User: The target is the oxoglutarate/iron-dependent oxygenase C-terminal degradation domain-containing protein from Entelegynae.

Target sequence: MDFLQVEKYEEICSVLNSDSVVWKQKGPPSRRRYEEIDNIEEVPSIVKECHALFSSEPFLVVLSNLTGLRLHPECADETVQMADINSTIRKWSPGSYTLLHDQSFLEYATLNAGLCFNCPEWEVEYGGYTSYVAKDEKEELLRVDPKPNSLALVYITEETANFIKYINCRAKESSSPCFQDIFSVYREKE

Starting nanobody, numbered sequentially along the chain: QVQLVESGGGSVQAGGSLRLSCAASGRTSSLAFMAWFRQAPGKERENVAVINLRRGSTYYAESVKGRFTISRDNAKNTVYLQMNSLKPEDTAVYYCAADRVILFARGSTDGYKYWGQGTQVTVSS

Modelled complex:
């Protein structure tokens, strides 16, 4: 149910909404609009440690056992290399989005792990969800809404693309009109 | 559009074996995963086994590890569940599921788009 201990989750939420975290705008608007943490080394330690969890060897073993993917040599034969990992901390505000083509040109399967912060009672009408779409049919395969303290693990093939839906001004009706996530992408290596 | 049809269910004595089959038809080339679920009387549906159709890797629920084996026949678009050393606790309706994308961590059934109608397995003591 809850991915992190509630006390730790809430502390991270507070830190991510504070001035102790510096965000950098990601663009251009023709492709994307959201913010990322620019320098993970300069964030408060509770956030840095949570971010590092998603690249840690014990976590890769857990993911491998849970999914059957070959992400760590310990869970497969010793010829398997550790997964390629790209892990980012992002901020989504009214006006934020990514477009389908921005993320759709990968030619390999990935496991996507998402953990959202500061998204209490987030409504689908606000946008801000991740839509997974079949490239060939433009069909929505899966929609993942921001949910507090819930790890979303999604495995996709190279025939699937995703985007984050534009967040409209209705999100300002929420007690928390902006949310953040830690988003990690894992690729099995040959 | 994908259709899934299970077969191979039936009644067996404890300690016996059964092999379930799931035949997939339609636009099967885009499928990434096939899985077996089961639902015992009065219980929630649970994942039993998963096979990654791209990599061949498999996952098993702890309650069936070492006794059940999921496998596939690439030529026939068919997935099997070999169930050995059956126990009365294995009595359930077994469902085949498939999808092009899998959501693992928000509930095992949320990520599967295609389901079969189920096949009954009964294990008597």
């Amino acid at each position: 149910m809850d991915f992190l201990q509630v006390e730790k989750y809430e502390e991270i939420c507070s830190v991510l909404n504070s001035d102790s975290v510096v965000w950098k705008q990601k663009g251009p608007p023709s492709r994307r609009r959201y913010e990322e943490i620019d320098n993970i080394e300069e964030v408060p330690s509770i956030v840095k440690e949570c971010h590092a969890l998603f690249s840690s060897e014990p976590f890769l073993v857990v993911l491998s056992n849970l999914t059957g993917l070959r992400l760590h040599p310990e869970c497969a034969d010793e010829t398997v290399q550790m997964a390629d990992i790209n892990s980012t901390i992002r901020k989504w505000s009214p006006g934020s989005y990514t477009l389908l083509h921005d993320q759709s040109f990968l030619e390999y399967a990935t496991l996507n792990a998402g953990l959202c912060f500061n998204c209490p009672e987030w409504e689908v009408e606000y946008g801000g969800y991740t839509s997974y779409v079949a490239k060939d049919e433009k069909e929505e395969l899966l929609r993942v809404d921001p949910k507090p303290n819930s790890l979303a693990l999604v495995y996709i093939t190279e025939e699937t693309a995703n985007f984050i839906k534009y967040i409209n001004c209705r999100a300002k009706e929420s007690s928390s009109p902006c949310f953040q996530d830690i988003f990690s992408v894992y690729r099995e290596k040959e | 559009q994908v259709q899934l049809v299970e077969s191979g269910g039936g009644s067996v004595q404890a300690g016996g074996s059964l092999r379930l089959s799931c035949a997939a038809s339609g636009r099967t080339s885009s499928l990434a995963f096939m899985a077996w679920f089961r639902q015992a009387p009065g219980k929630e549906r649970e994942n039993v086994a998963v096979i990654n159709l791209r990599r061949g890797s498999t996952y098993y629920a702890e309650s069936v590890k070492g006794r059940f084996t999921i496998s596939r026949d690439n030529a026939k678009n068919t997935v099997y569940l070999q169930m050995n050393s059956l126990k009365p606790e294995d009595t359930a309706v077994y469902y085949c599921a498939a999808d092009r994308v899998i959501l693992f961590a928000r509930g095992s059934t949320d990520g599967y788009k295609y389901w079969g109608q189920g096949t009954q397995v009964t294990v008597s003591s």

Reply: All structures and binding outcomes here are computed predictions, not laboratory measurements.

User: What happens if the binder changes serine 30 to threonine, phenylalanine 33 to leucine, arginine 54 to leucine and isoleucine 102 to valine?

Reply: Predicted binding is about the same, so the starting design stays the reference. Leu33 still rests on the target's Tyr155, and Val102 keeps the backbone hydrogen bond to it. Leu54 stays against the target's Thr157 but loses the salt bridge to Glu158, while Thr30 only grazes the surface.

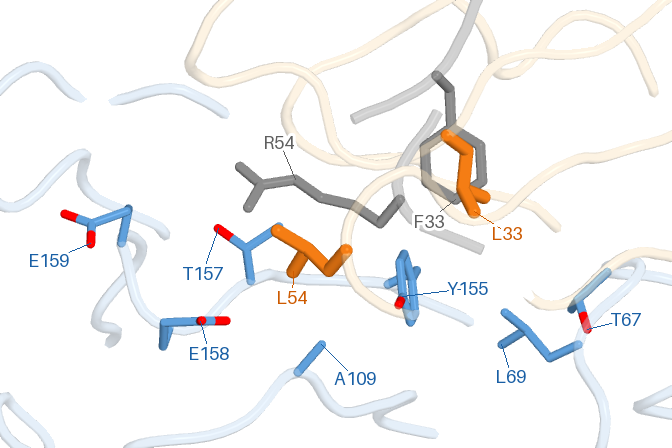
Arginine 54 to leucine and phenylalanine 33 to leucine near the target's Tyr155, Thr157 and Glu158, with old side chains gray, new ones orange and target residues blue. In every panel, a dashed line is a polar contact in that particular model; the text counts only contacts that most of the models share.

User: And leucine 103 to valine, in CDR3?

Reply: This leaves predicted binding essentially unchanged and is not kept. The shorter side chain still meets the target's Leu142 but no longer reaches Ala152.

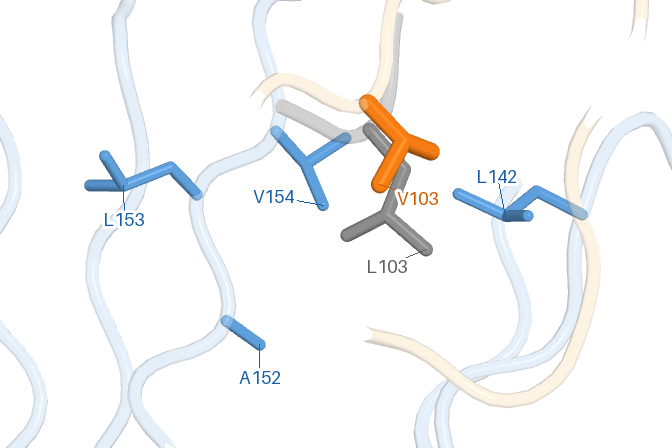
Leucine 103 to valine beside the target's Leu142 and Ala152.

User: What about phenylalanine 33 to tyrosine, valine 101 to tyrosine and arginine 106 to alanine?

Reply: Predicted binding is weaker. The mutant has no reliable placement, so its contacts cannot be read. In the reference, Val101 nestles against the target's Leu141, Leu142 and Ile156, where a ring might not fit, but any of the edits could be responsible.

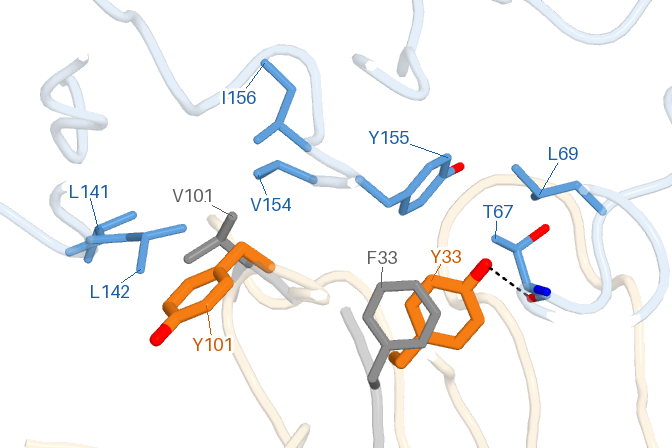
Valine 101 to tyrosine and phenylalanine 33 to tyrosine near the target's Leu141, Leu142, Tyr155 and Ile156.

User: What does valine 101 to tyrosine do alone?

Reply: It too gives weaker predicted binding and an uncertain pose, so it could account for the previous result. Tyrosine is probably too bulky for the hydrophobic spot that valine fills.

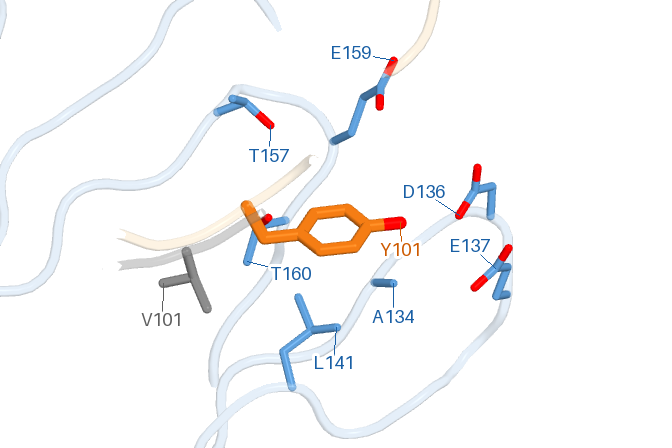
Valine 101 to tyrosine near the target's Ala134, Leu141 and Thr157.

User: How about arginine 55 to asparagine, leucine 103 to tyrosine and phenylalanine 104 to tyrosine?

Reply: Predicted binding is much stronger, and this mutant becomes the reference. Tyr103 touches the target's Leu142 and Ala152, as leucine did, and extends to Val144 and Val154. Tyr104 preserves the contacts with the target's Thr67, Leu111 and Leu153. Asn55 gives up salt bridges to the target's Glu188 and Glu190 but removes a positive charge near Arg70. Fuller hydrophobic coverage may help, though the pose shifts and no edit is isolated.

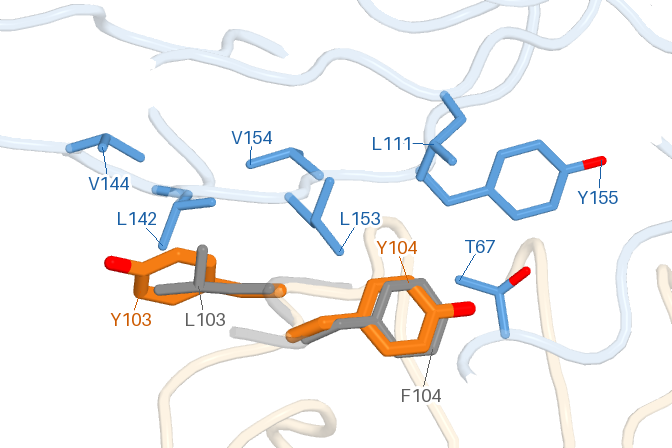
Phenylalanine 104 to tyrosine and leucine 103 to tyrosine against the target's Thr67, Leu142, Val144, Leu153 and Val154.

User: What follows from serine 30 to isoleucine, aspartate 99 to alanine, isoleucine 102 to valine and alanine 105 to proline?

Reply: The result is stronger predicted binding, and all four edits carry forward. Ile30 brushes the target's Glu137 and Thr157, Val102 retains its backbone bond to Tyr155, and positions 99 and 105 make no lasting contact before or after. The pose moves, and the binder's Arg27 gains salt bridges to the target's Asp136 and Glu159. Proline might stiffen CDR3, but the edited residues' contacts explain little.

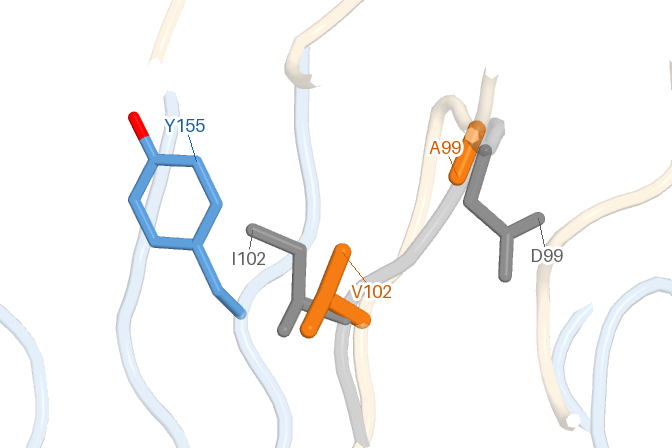
Isoleucine 102 to valine and aspartate 99 to alanine, with the target's Tyr155.

User: And serine 57 to lysine, valine 101 to leucine, tyrosine 104 to tryptophan and glycine 111 to tryptophan?

Reply: Predicted binding weakens, so these are dropped. Leu101 keeps valine's partners, Trp104 spreads onto the target's Leu111 and Tyr155, and Trp111 leans on Leu142. However, Lys57 brings a positive charge up to the target's Arg70, and the binder's Arg27 and Arg100 lose salt bridges to Glu159 and Asp136 respectively. Those costs may outweigh the added surface.

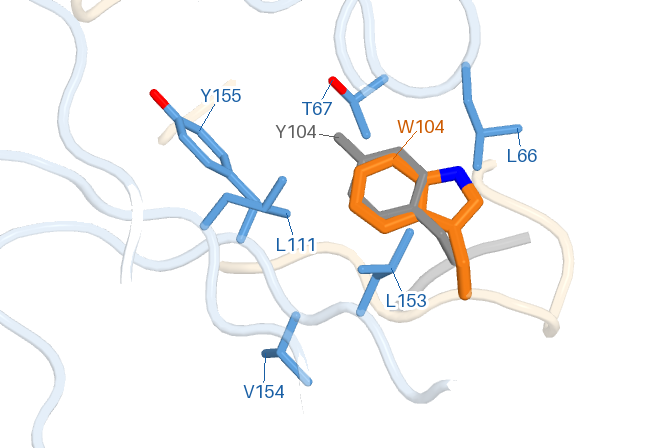
Tyrosine 104 to tryptophan beside the target's Thr67, Leu111, Leu153 and Tyr155.

User: What about arginine 54 to tyrosine, tyrosine 103 to serine and tyrosine 104 to leucine?

Reply: Predicted binding is far weaker, with no dependable pose. Serine is too small to cover the target's Leu142, Val144, Ala152 and Val154 as Tyr103 does, which is a plausible cause. The mutant also removes Arg54's bridge to the target's Glu158 and the ring at 104.

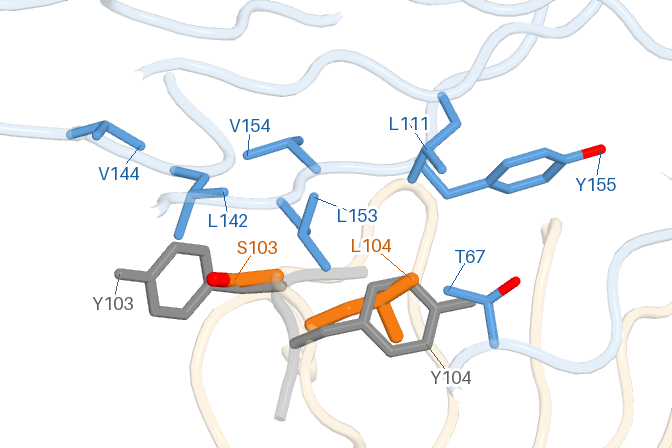
Tyrosine 104 to leucine and tyrosine 103 to serine near the target's Leu142, Val144, Leu153 and Val154.

User: And asparagine 52 to tyrosine, arginine 54 to tyrosine, serine 57 to threonine and tyrosine 104 to leucine?

Reply: This mutant has weaker predicted binding than the reference. In CDR2, Tyr52 settles against the target's Thr67, Tyr54 hydrogen-bonds to that residue's backbone instead of bridging to Glu158, and Thr57 only skims Gly68. Leu104 keeps its partners, but the binder's Tyr103 loses the target's Val154. The new rings may nudge CDR3 out of place.

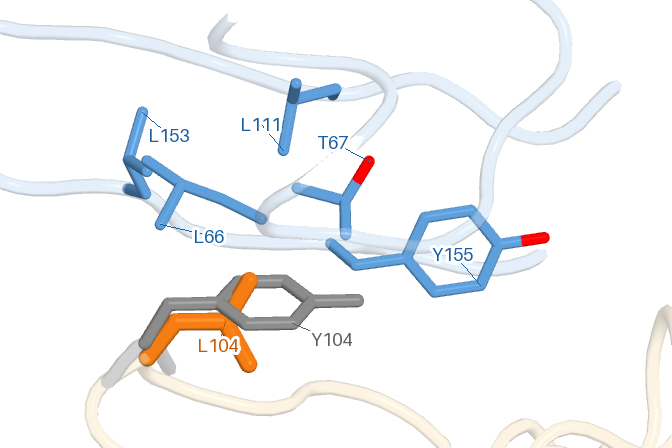
Tyrosine 104 to leucine beside the target's Thr67 and Leu153.

User: What happens with valine 102 to proline, aspartate 110 to glycine and lysine 113 to arginine?

Reply: Much weaker binding is predicted, and the mutant cannot be placed with confidence. Val102 bonds backbone to backbone with the target's Tyr155, and proline, lacking an amide hydrogen, would probably disrupt that strand pairing. The other edits may contribute, since Asp110 touches the target's Leu142 and Lys113 touches Glu140 and Leu141.

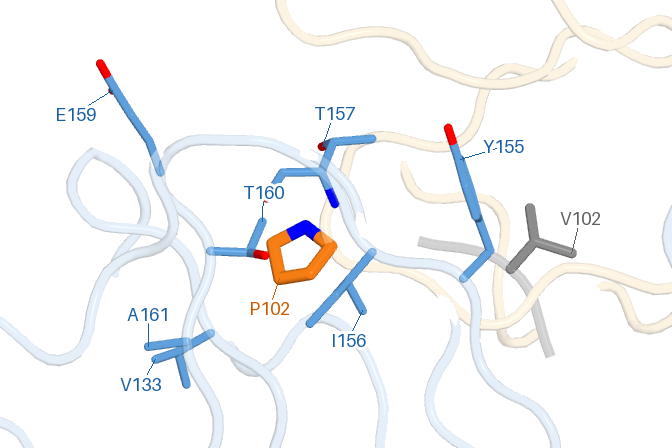
Valine 102 to proline, overlaid on the reference's pose, near the target's Tyr155 and Ile156.

User: How about arginine 54 to tyrosine, serine 57 to glutamine, tyrosine 103 to glutamate and tyrosine 104 to asparagine?

Reply: Predicted binding is again far weaker, without a trustworthy pose. Glu103 and Asn104 would put charged and polar groups where rings cover the target's Leu142, Val144, Leu153 and Val154. Burying them is likely costly, though the CDR2 edits cannot be excluded.

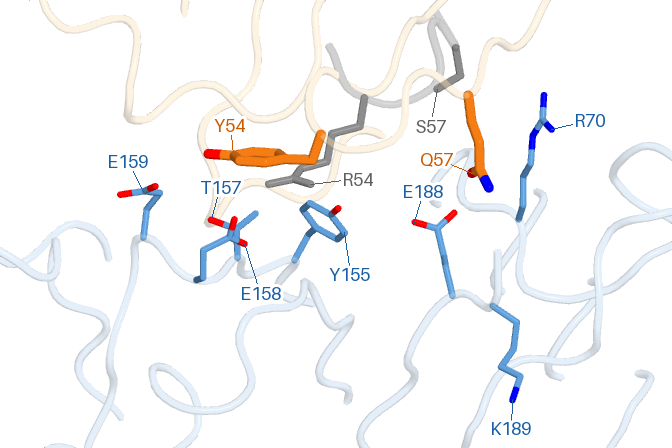
Arginine 54 to tyrosine and serine 57 to glutamine near the target's Arg70, Tyr155, Thr157 and Glu158.

User: And arginine 100 to tyrosine, glycine 111 to isoleucine and tyrosine 114 to histidine?

Reply: Together they make predicted binding much weaker. Tyr100 lies against the target's Ala134 and Leu141 but forfeits arginine's salt bridges to Asp136 and Glu137 and its backbone bond to Thr157. His114 loses the hydrogen bond to the target's Glu137, and Ile111 makes only glancing contact. Losing these ties to the acidic loop probably matters most.

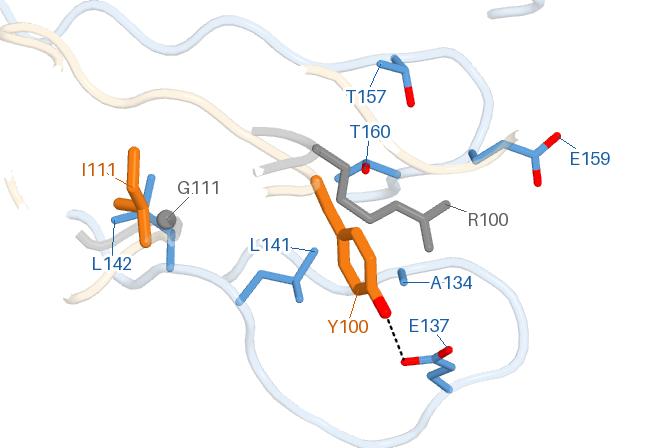
Arginine 100 to tyrosine and glycine 111 to isoleucine near the target's Ala134, Glu137, Leu141 and Leu142.

User: What about phenylalanine 33 to valine, tyrosine 104 to leucine and glycine 111 to isoleucine?

Reply: There is no real change in predicted binding, and the reference stays. Val33 lets go of the target's Tyr155, while Leu104 loses Thr67 but still holds Leu153. New CDR1 contacts with the target's Thr157 and Glu158 may compensate. Leu104 and Ile111 are tolerated here, suggesting that the earlier losses owe more to their accompanying edits.

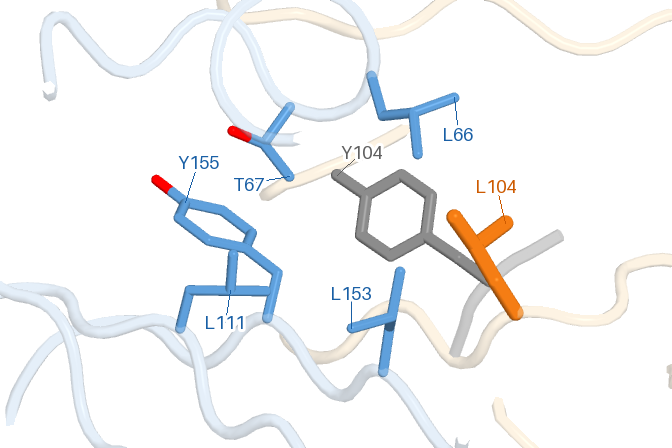
Tyrosine 104 to leucine near the target's Thr67, Leu111 and Leu153.

User: And phenylalanine 33 to tyrosine by itself?

Reply: Predicted binding holds about level, so the edit is not adopted. The ring stays on the target's Tyr155, and the hydroxyl adds a hydrogen bond to Thr67's backbone. That bond may merely replace one with water.

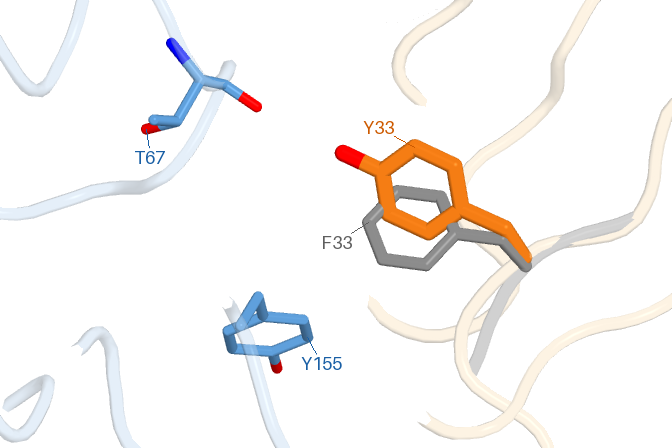
Phenylalanine 33 to tyrosine beside the target's Thr67 and Tyr155.

User: What comes of arginine 100 to glutamate, tyrosine 104 to arginine and lysine 113 to alanine?

Reply: Predicted binding becomes far weaker, and no pose is convincing. Glu100 would face the target's Asp136 and Glu137 with a like charge, Arg104 would put a charge against Leu153, and Ala113 is short for reaching Leu141. Any of these could hurt.

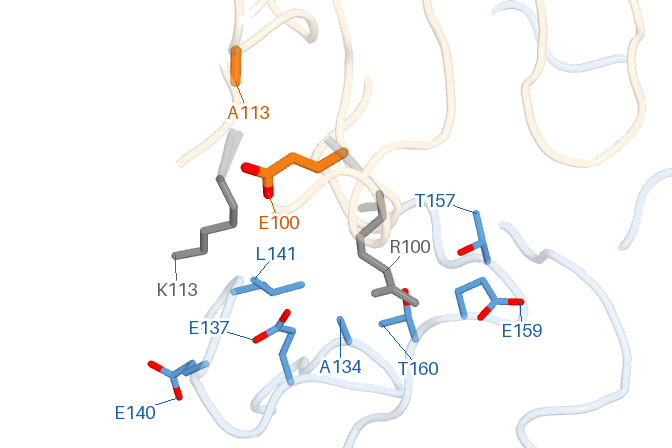
Arginine 100 to glutamate and lysine 113 to alanine near the target's Glu137, Glu140 and Leu141.

User: How about phenylalanine 33 to tyrosine, serine 57 to threonine and arginine 106 to alanine?

Reply: Predicted binding is stronger, making this the new reference. Tyr33 only grazes the target's Thr67, Thr57 sits against Gly68 as serine did, and Ala106 loses a hydrogen bond to Thr67's backbone. Elsewhere, the binder's Val101 and Tyr104 gain the target's Tyr132 and Tyr155 respectively. Since Tyr33 alone is neutral, the other edits or the combination probably matter, though their own contacts do not show why.

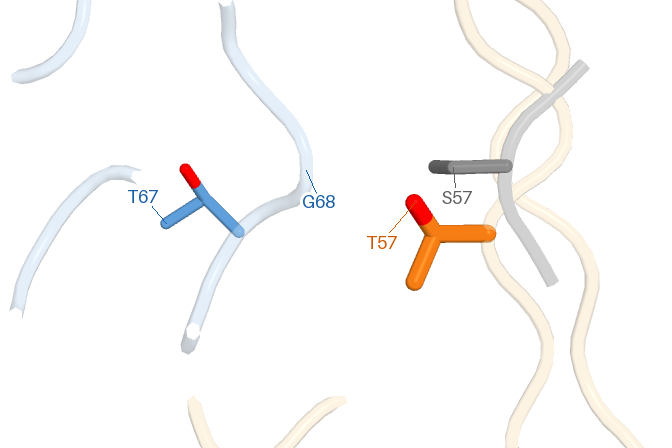
Serine 57 to threonine beside the target's Thr67 and Gly68.

User: And lysine 113 to tyrosine?

Reply: This single edit gives stronger predicted binding and is kept. Lysine touches the target's Leu141 and hydrogen-bonds to Glu140's backbone, whereas tyrosine lies across Glu137, Glu139 and Leu141. The ring's broad contact appears to be worth more than a positive charge, even though the binder's Arg54 and Arg100 lose salt bridges to the target's Glu158 and Glu137 respectively.

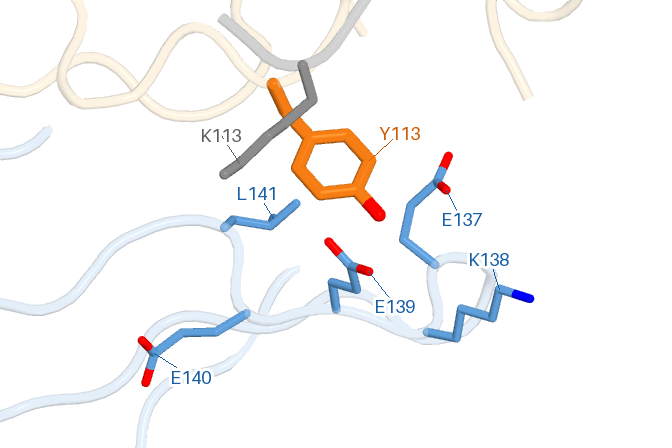
Lysine 113 to tyrosine against the target's Glu137, Glu139 and Leu141.

User: Which design is best overall, and what does this target want?

Reply: The best is that last mutant, with a confidently modelled interface and much stronger predicted binding than the start.

Final sequence: QVQLVESGGGSVQAGGSLRLSCAASGRTSILAYMAWFRQAPGKERENVAVINLRNGTTYYAESVKGRFTISRDNAKNTVYLQMNSLKPEDTAVYYCAAARVVYYPAGSTDGYYYWGQGTQVTVSS

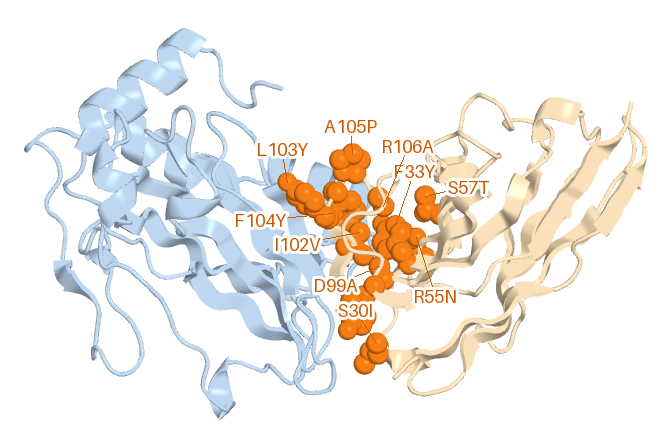
The final complex, with the target pale blue, the binder pale orange and side chains that differ from the start as orange spheres.

The predictions favor a CDR3 whose backbone at 102 and 104 pairs with the target's strand at Tyr155 and Leu153. Around that pairing, they favor compact valine at binder position 101 against the target's Leu141, Leu142 and Ile156, and tyrosine at 103 across Leu142, Val144, Ala152 and Val154. Position 104 suits a largely hydrophobic side chain, with tyrosine retained and leucine tolerated.

At the target's acidic loops, the favored binder has Arg27 and Arg100 for salt bridges, with Tyr113 and Tyr114 against Glu137. Binder position 33 is more forgiving.

The clearest thing to avoid is tyrosine at 101. On evidence from combined edits only, the predictions also disfavor proline at 102, small polar or charged side chains at 103 and 104, tyrosine at 54, and replacing Arg100.